Client: What is the target, and where does the binder sit?

Consultant: It is a pilus assembly protein N-terminal domain-containing protein from Rhodobacterales, possibly just one domain of it. The site is a patch of strands and adjoining loops, with exposed hydrophobic side chains and an acidic edge.

Client: Here is the target: MRYIAHIGLSLCLSLPVGADQVQDNLMIPIIESEGSLVQLEHAASTVFVADPNIASLQVVSNKTVFVLAHMVGKTTLYALDENDDIILQKEIVVHKSLQHLQQQLREQSGS

And the starting design, a 76-residue minibinder: SNYEKKKRKIISIFLEHFKEKAKNASEEELDRMLDKFLEQFSPESQAKYEAYRASALSEEQLKEIKKELKELIKQQ

The predicted pose of the binder on its target:
């Protein structure tokens, strides 16, 4: 029999890196007692959090808010525009630092 | 726009997050929850930036929202 073509080509570059390049998340993770700057795409006239015991805000400009984490937990950051429509709604997740816990986990591989 | 739209949005968001916890709270605890949540909209909290000051709520408006929230929470 004959025929074979070639075909080919393939060369897709296999890049696993592009997995989540710029997918904006609905979450902002922050370590307890630390803060994060949040950039808004549109100017906000009102910003607040649902539970101010978990995190608080400082307004840096009409497009930039600093979020300070107070307690481990979850809450939601809201920003409203001048028409009081929601232009940002993101979850804030506050957690503890795990640096020193990592060392505990390392030592247990002695079985 | 305007105060009524903002009031309804603030009330809706508070109830979405805290309705059940607020129903189980003592009167003192509910006052603290509402005061801390609503303080974020006061002129003092917004004074650092002029644009945010224009959107702040007055003390009378905050008291009204607090009263409406208390009434809605007691309806069960």

How do they meet?

Consultant: The binder's I13, F37 and F41 gather around target F48. Its first helix brings lysines to the loop holding target D84 and D85, while Y52 on its third helix lies across target A44 to V47, V59 and N62. All structures and outcomes here are computed, and none is confirmed by experiment.

Client: Call the best design so far the template, and make each candidate from it. Would the mutation S1D tighten or loosen the predicted grip on the target?

Consultant: Neither, likely. At the binder's very tip, neither serine nor aspartate keeps steady contact with the target, so the added charge has little to act on. The template stays.

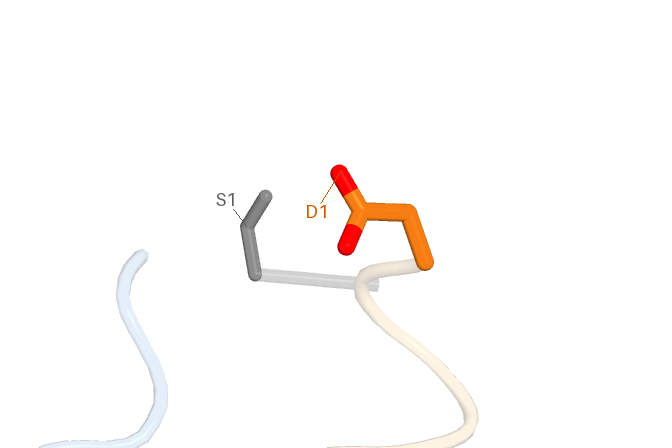
S1D with the old binder laid onto the new pose, old side chain gray and new orange; target residues, blue in these close-ups, are too distant to appear. Each close-up shows one of several predicted models, with close polar atoms joined by dashes; the text goes by what most predictions agree on, which may be fewer bonds.

Client: Is the F18Y candidate expected to bind less well than the template?

Consultant: No, comparable binding is expected. This first-helix ring still rests against target A50 and D51, and its new hydroxyl hydrogen-bonds to D51 and the backbone of A50. Those bonds may only repay the cost of taking the groups out of water. The mutation is not kept.

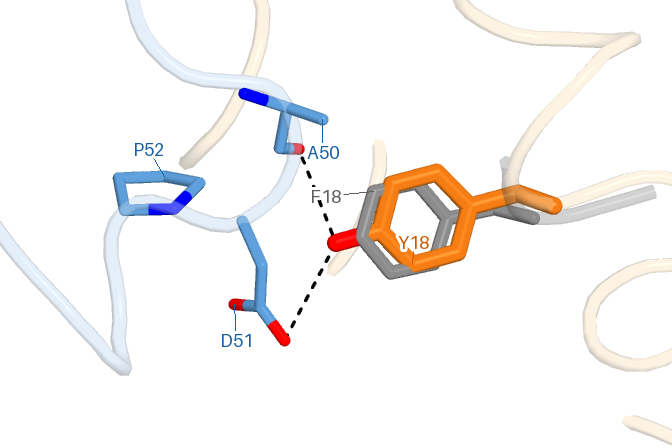
F18Y beside target A50, D51 and P52.

Client: Comment on whether F37M favours or disfavours predicted binding.

Consultant: It is predicted to do neither. On the second helix, phenylalanine covers target F48 and A50, whereas methionine holds only F48. Binder Y52 also slips off target T46. A flexible, nonpolar chain appears to be an adequate substitute, but the template keeps phenylalanine.

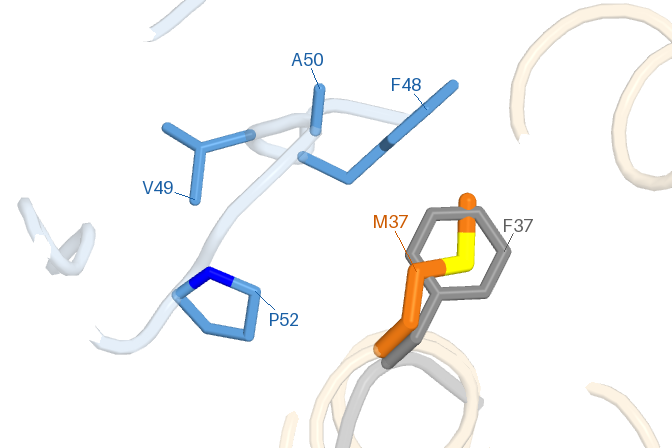
F37M near target F48, V49, A50 and P52.

Client: Would H17E with Y52A tighten or loosen the modelled grip?

Consultant: Loosen it greatly, by the prediction, and no reliable pose emerges. In the template, binder H17 leans on target A50 and Y78 and hydrogen-bonds to the latter, while binder Y52 covers a broad patch. Alanine cannot fill that space, and glutamate would bring negative charge near target D51. Either could be responsible, and both are dropped.

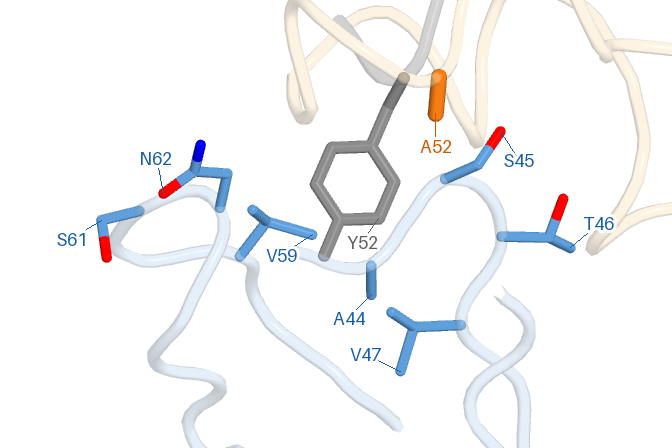
Y52A with target A44 to V47, V59, S61 and N62.

Client: Is weaker binding predicted for K36S with Y52F?

Consultant: No, about the same is predicted. Serine only grazes target P52 and N53, where the second-helix lysine lay against them. Phenylalanine keeps the tyrosine's contacts, which suggests that the hydroxyl is dispensable. The template is unchanged.

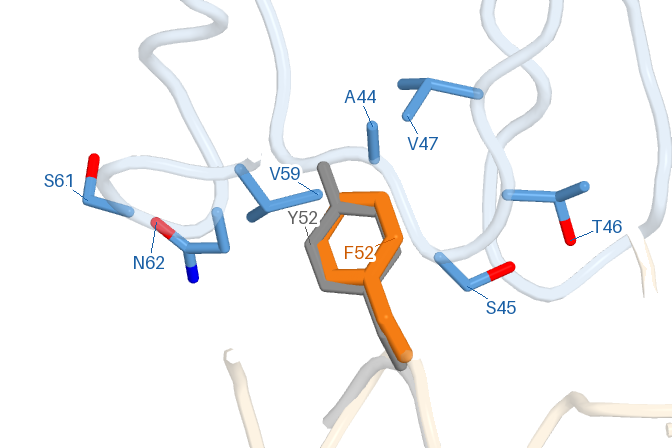
Y52F with target A44 to V47, V59, S61 and N62.

Client: Does H17L with F41Y favour or disfavour computed binding?

Consultant: The pair is predicted to disfavour it strongly, leaving the binder's placement uncertain. Leucine cannot make the histidine's hydrogen bond to target Y78, and tyrosine adds a polar group where binder F41 meets target T46 and F48. This candidate cannot separate the two effects, and it is discarded.

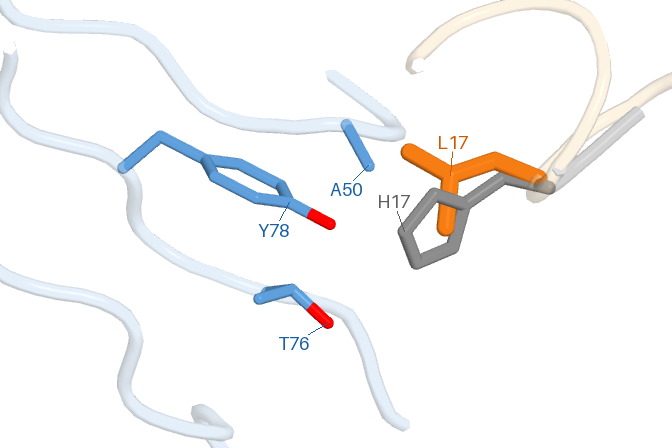
H17L, laid onto the earlier design's pose, near target A50, T76 and Y78.

Client: Would Q40V with Y52W tighten or loosen the predicted grip?

Consultant: A much looser grip is expected, with no dependable model of the complex. Binder Q40, on the second helix, lies against target F48 and hydrogen-bonds to the backbone of V49, a bond valine's side chain cannot form. Tryptophan may also be too bulky for the tyrosine's place. The cause is unresolved, and neither is kept.

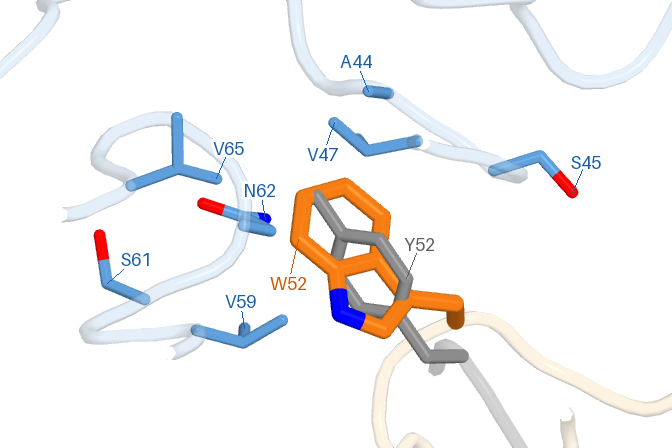
Y52W among target A44, S45, V47, V59, S61, N62 and V65.

Client: Is the candidate with binder mutations S45Y and Y52F expected to bind less well?

Consultant: No, better binding is expected. In the binder's loop, serine 45 has no lasting target contact, whereas tyrosine just reaches target L57. F52 covers the same patch as before. Since Y52F made little difference alongside K36S, the new tyrosine is a plausible contributor, though it is not isolated. Both mutations enter the template.

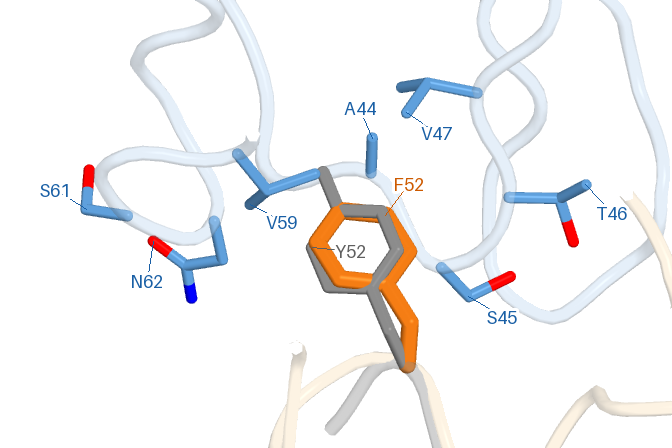
Y52F, in the candidate also carrying S45Y, with target A44 to V47, V59 and N62.

Client: Comment on whether Y3F with F41L favours or disfavours modelled binding.

Consultant: The prediction is that it disfavours binding. Binder position 3 stays clear of the target with either ring. Leucine 41 retains target F48 but loses T46; elsewhere, binder I10 meets F48 and binder K9 leaves target L80. Reduced coverage at 41 is the likelier cause, although the mutations come together. The template stands.

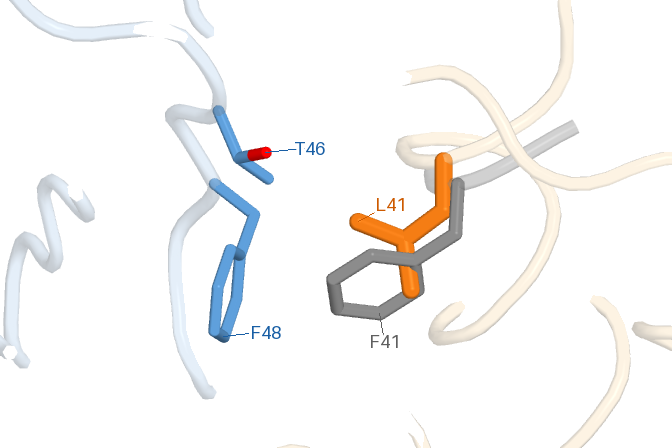
F41L against target T46 and F48.

Client: Would A51I with F52M tighten or loosen the computed grip?

Consultant: Probably neither, as modelled. On the third helix, isoleucine reaches target E82, where alanine had no steady partner. Methionine keeps target A44, S45, V47 and V59 but gives up T46 and N62, and binder S1 loses a hydrogen bond to target D84. Gains and losses may cancel, and the pair is not adopted.

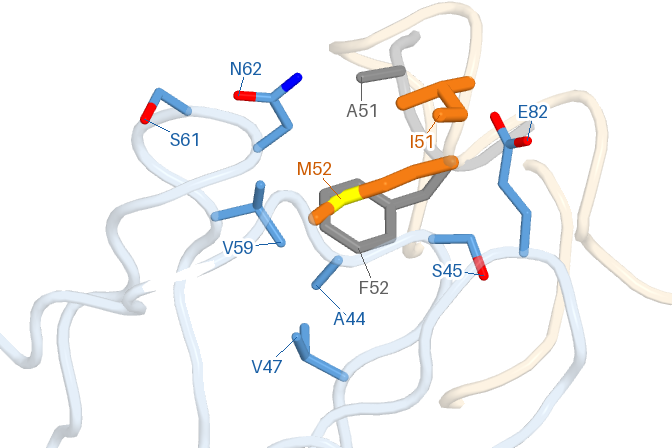
F52M and A51I with target A44, S45, V47, V59, N62 and E82.

Client: Is the Q46G candidate predicted to bind less well?

Consultant: No, far better binding is predicted. The binder's loop glutamine merely brushes target V47, and glycine merely brushes V59, so the interest lies nearby. Binder Y45 gains a hydrogen bond to the backbone of target L57, and binder A51 settles against target S45, although binder H17 loses its packing with target Y78. Glycine's small size and backbone freedom may let the loop seat more closely. This becomes the template.

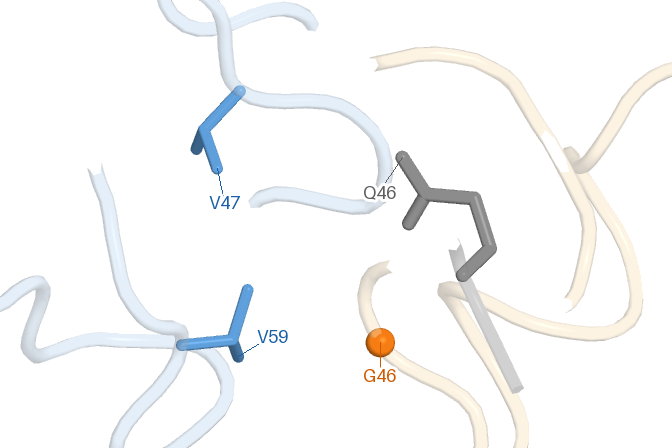
Q46G near target V47 and V59.

Client: Does F37L with F41K favour or disfavour binding in the prediction?

Consultant: It heavily disfavours predicted binding, and the model finds no trustworthy arrangement. Both binder rings that flank target F48 are gone, one replaced by a shorter branched chain and the other by a charge. Lysine would be costly to bury there, but its share of the loss is unknown. Neither carries forward.

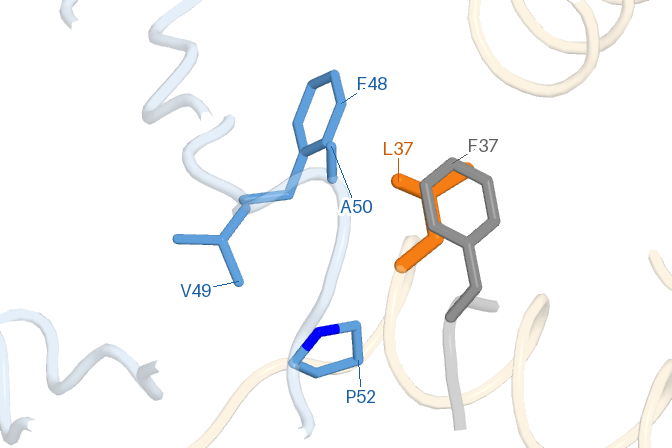
F37L, laid onto the earlier design's pose, near target F48, V49, A50 and P52.

Client: Would F37L alone tighten or loosen the modelled grip?

Consultant: Loosen it, in the prediction, though less than the pair does. Leucine only skims target F48, V49, A50 and P52, where phenylalanine sat firmly on F48 and A50. Since methionine held F48 and was tolerated in an earlier template, reach and shape seem to matter more than aromaticity. Phenylalanine stays.

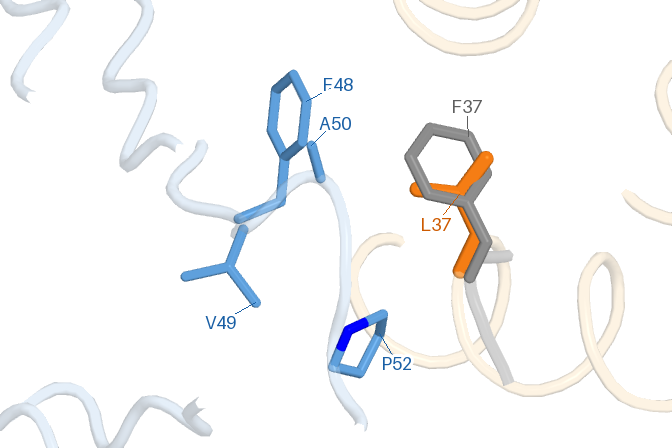
F37L with target F48, V49, A50 and P52.

Client: Is weaker binding expected from F18Y with Y49D?

Consultant: No, similar binding is expected. Y18 again adds hydrogen bonds to target A50 and D51. In the binder's loop, Y49 lies along target V59 to S61 and bonds to the V60 backbone, while aspartate only grazes N62. Either those tyrosine contacts are worth little or Y18 compensates. The template holds.

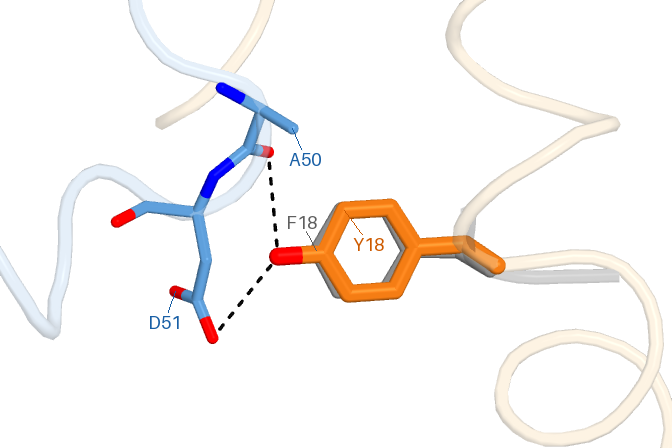
F18Y beside target A50 and D51.

Client: Comment on whether A51S with F52H favours or disfavours predicted binding.

Consultant: It is expected to do neither. Serine 51 has only glancing contacts, where alanine rested on target S45. Histidine trades the phenylalanine's broad packing for a hydrogen bond to the target S45 backbone. Binder S55 shifts its bonding from the side chain of that serine to its backbone and to target T46. Polar contacts may be replacing nonpolar ones, with no gain to carry forward.

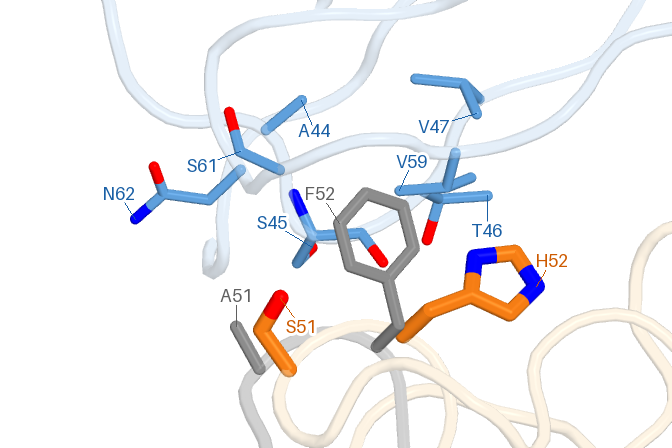
F52H and A51S with target A44 to V47, V59, S61 and N62.

Client: Would K5E tighten or loosen the computed grip?

Consultant: Neither, by the prediction. The first-helix lysine forms a salt bridge with target D85, touches D84 and hydrogen-bonds to the N83 backbone. Glutamate gives these up and puts like charge beside D85. The contacts don't explain the indifference, though water may screen charges at this edge. Lysine remains.

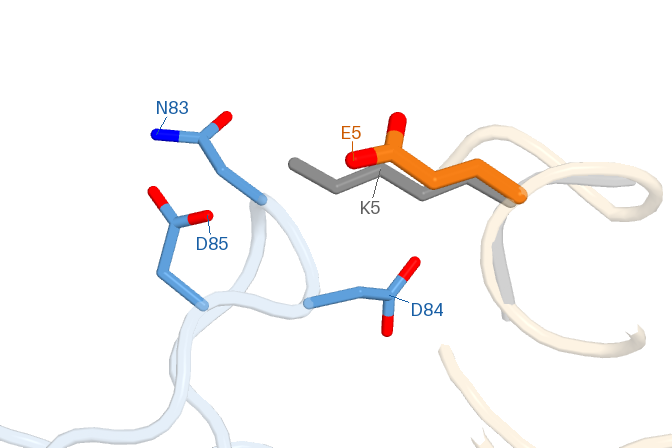
K5E near target N83, D84 and D85.

Client: Is the F41Y candidate expected to bind less well?

Consultant: Yes, far weaker binding is predicted. Tyrosine still meets target T46 and F48, and binder K6 loses its packing against T46, which seems too little to explain the drop. The hydroxyl may be crowded or buried without a partner. This mutation could account for the earlier loss with H17L, leaving that leucine's own effect unknown. F41 is retained.

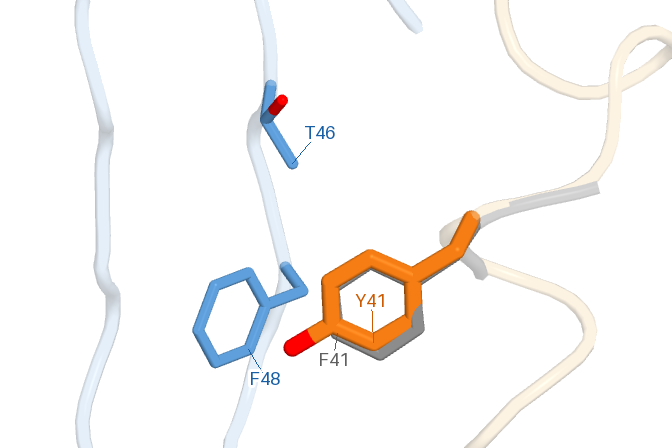
F41Y against target T46 and F48.

Client: Does K9A favour or disfavour modelled binding?

Consultant: Neither, in the computed result. The first-helix lysine touches target L80 and hydrogen-bonds to the D84 backbone, while alanine makes no persistent contact. As with K5E, an interaction with the acidic loop appears expendable. The template is unchanged.

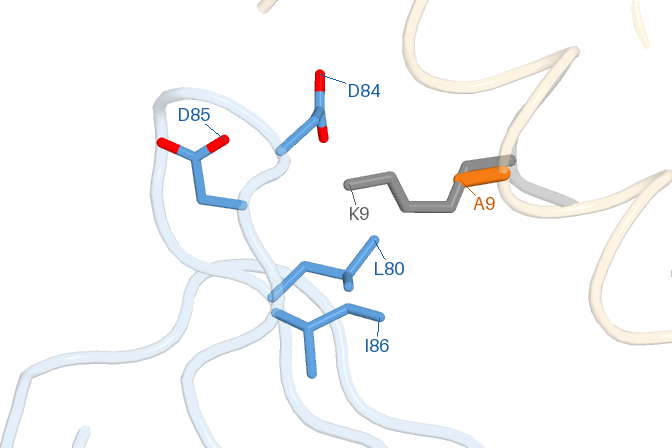
K9A near target L80, D84, D85 and I86.

Client: Would K36N tighten or loosen the expected grip?

Consultant: Likely neither, as predicted. Asparagine only skirts target P52 and N53, much as serine did, and binder H17 regains its packing with target Y78. The lysine's contact at this rim seems to add little, and the mutation is not taken up.

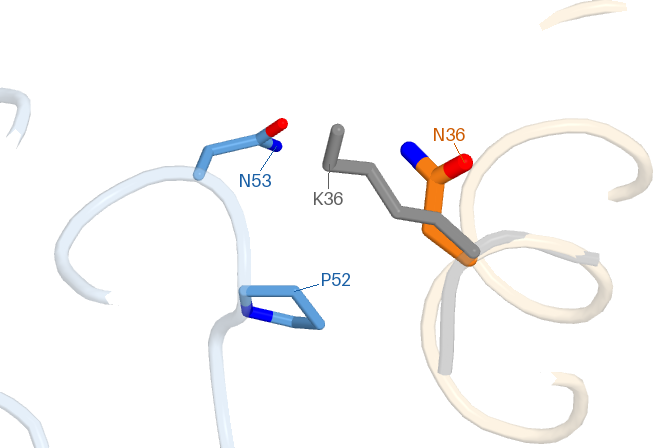
K36N beside target P52 and N53.

Client: Which design comes out best overall?

Consultant: The template carrying S45Y, Q46G and Y52F. It has a confidently modelled interface and far better predicted binding than the start.

Its sequence is: SNYEKKKRKIISIFLEHFKEKAKNASEEELDRMLDKFLEQFSPEYGAKYEAFRASALSEEQLKEIKKELKELIKQQ

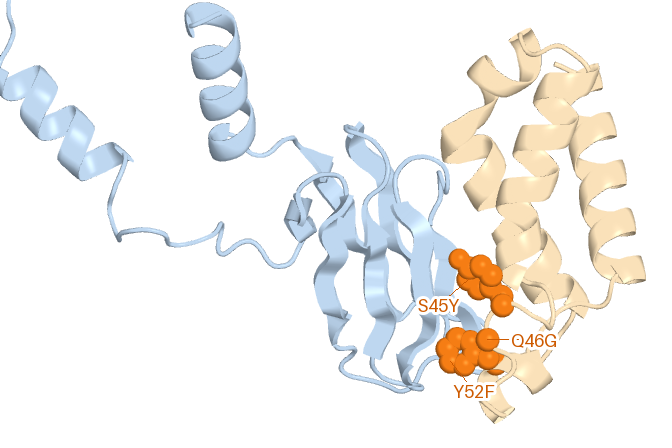
The final complex, with the target pale blue, the binder pale orange and side chains that differ from the start as orange spheres.

Client: So what does this target want from a binder?

Consultant: The predictions favour close, nonpolar coverage of target F48 and its neighbours. Binder position 41 is best left as phenylalanine, and 37 wants phenylalanine or methionine. I13, H17 and Q40 complete that region, although no candidate isolates their contributions. In the binder's loop, the favoured combination is glycine at 46 with tyrosine at 45, which bonds to the target L57 backbone.

Binder position 52 accepts tyrosine or phenylalanine and, in paired mutations, methionine or histidine. Positions 5, 9 and 36 look permissive, and the extra hydrogen bonds from tyrosine at 18 bring no predicted gain. The clearest things to avoid are tyrosine at 41 and leucine at 37. Leucine or lysine at 41, and alanine or tryptophan at 52, also warrant caution, though each appears only in a pair predicted to bind less well.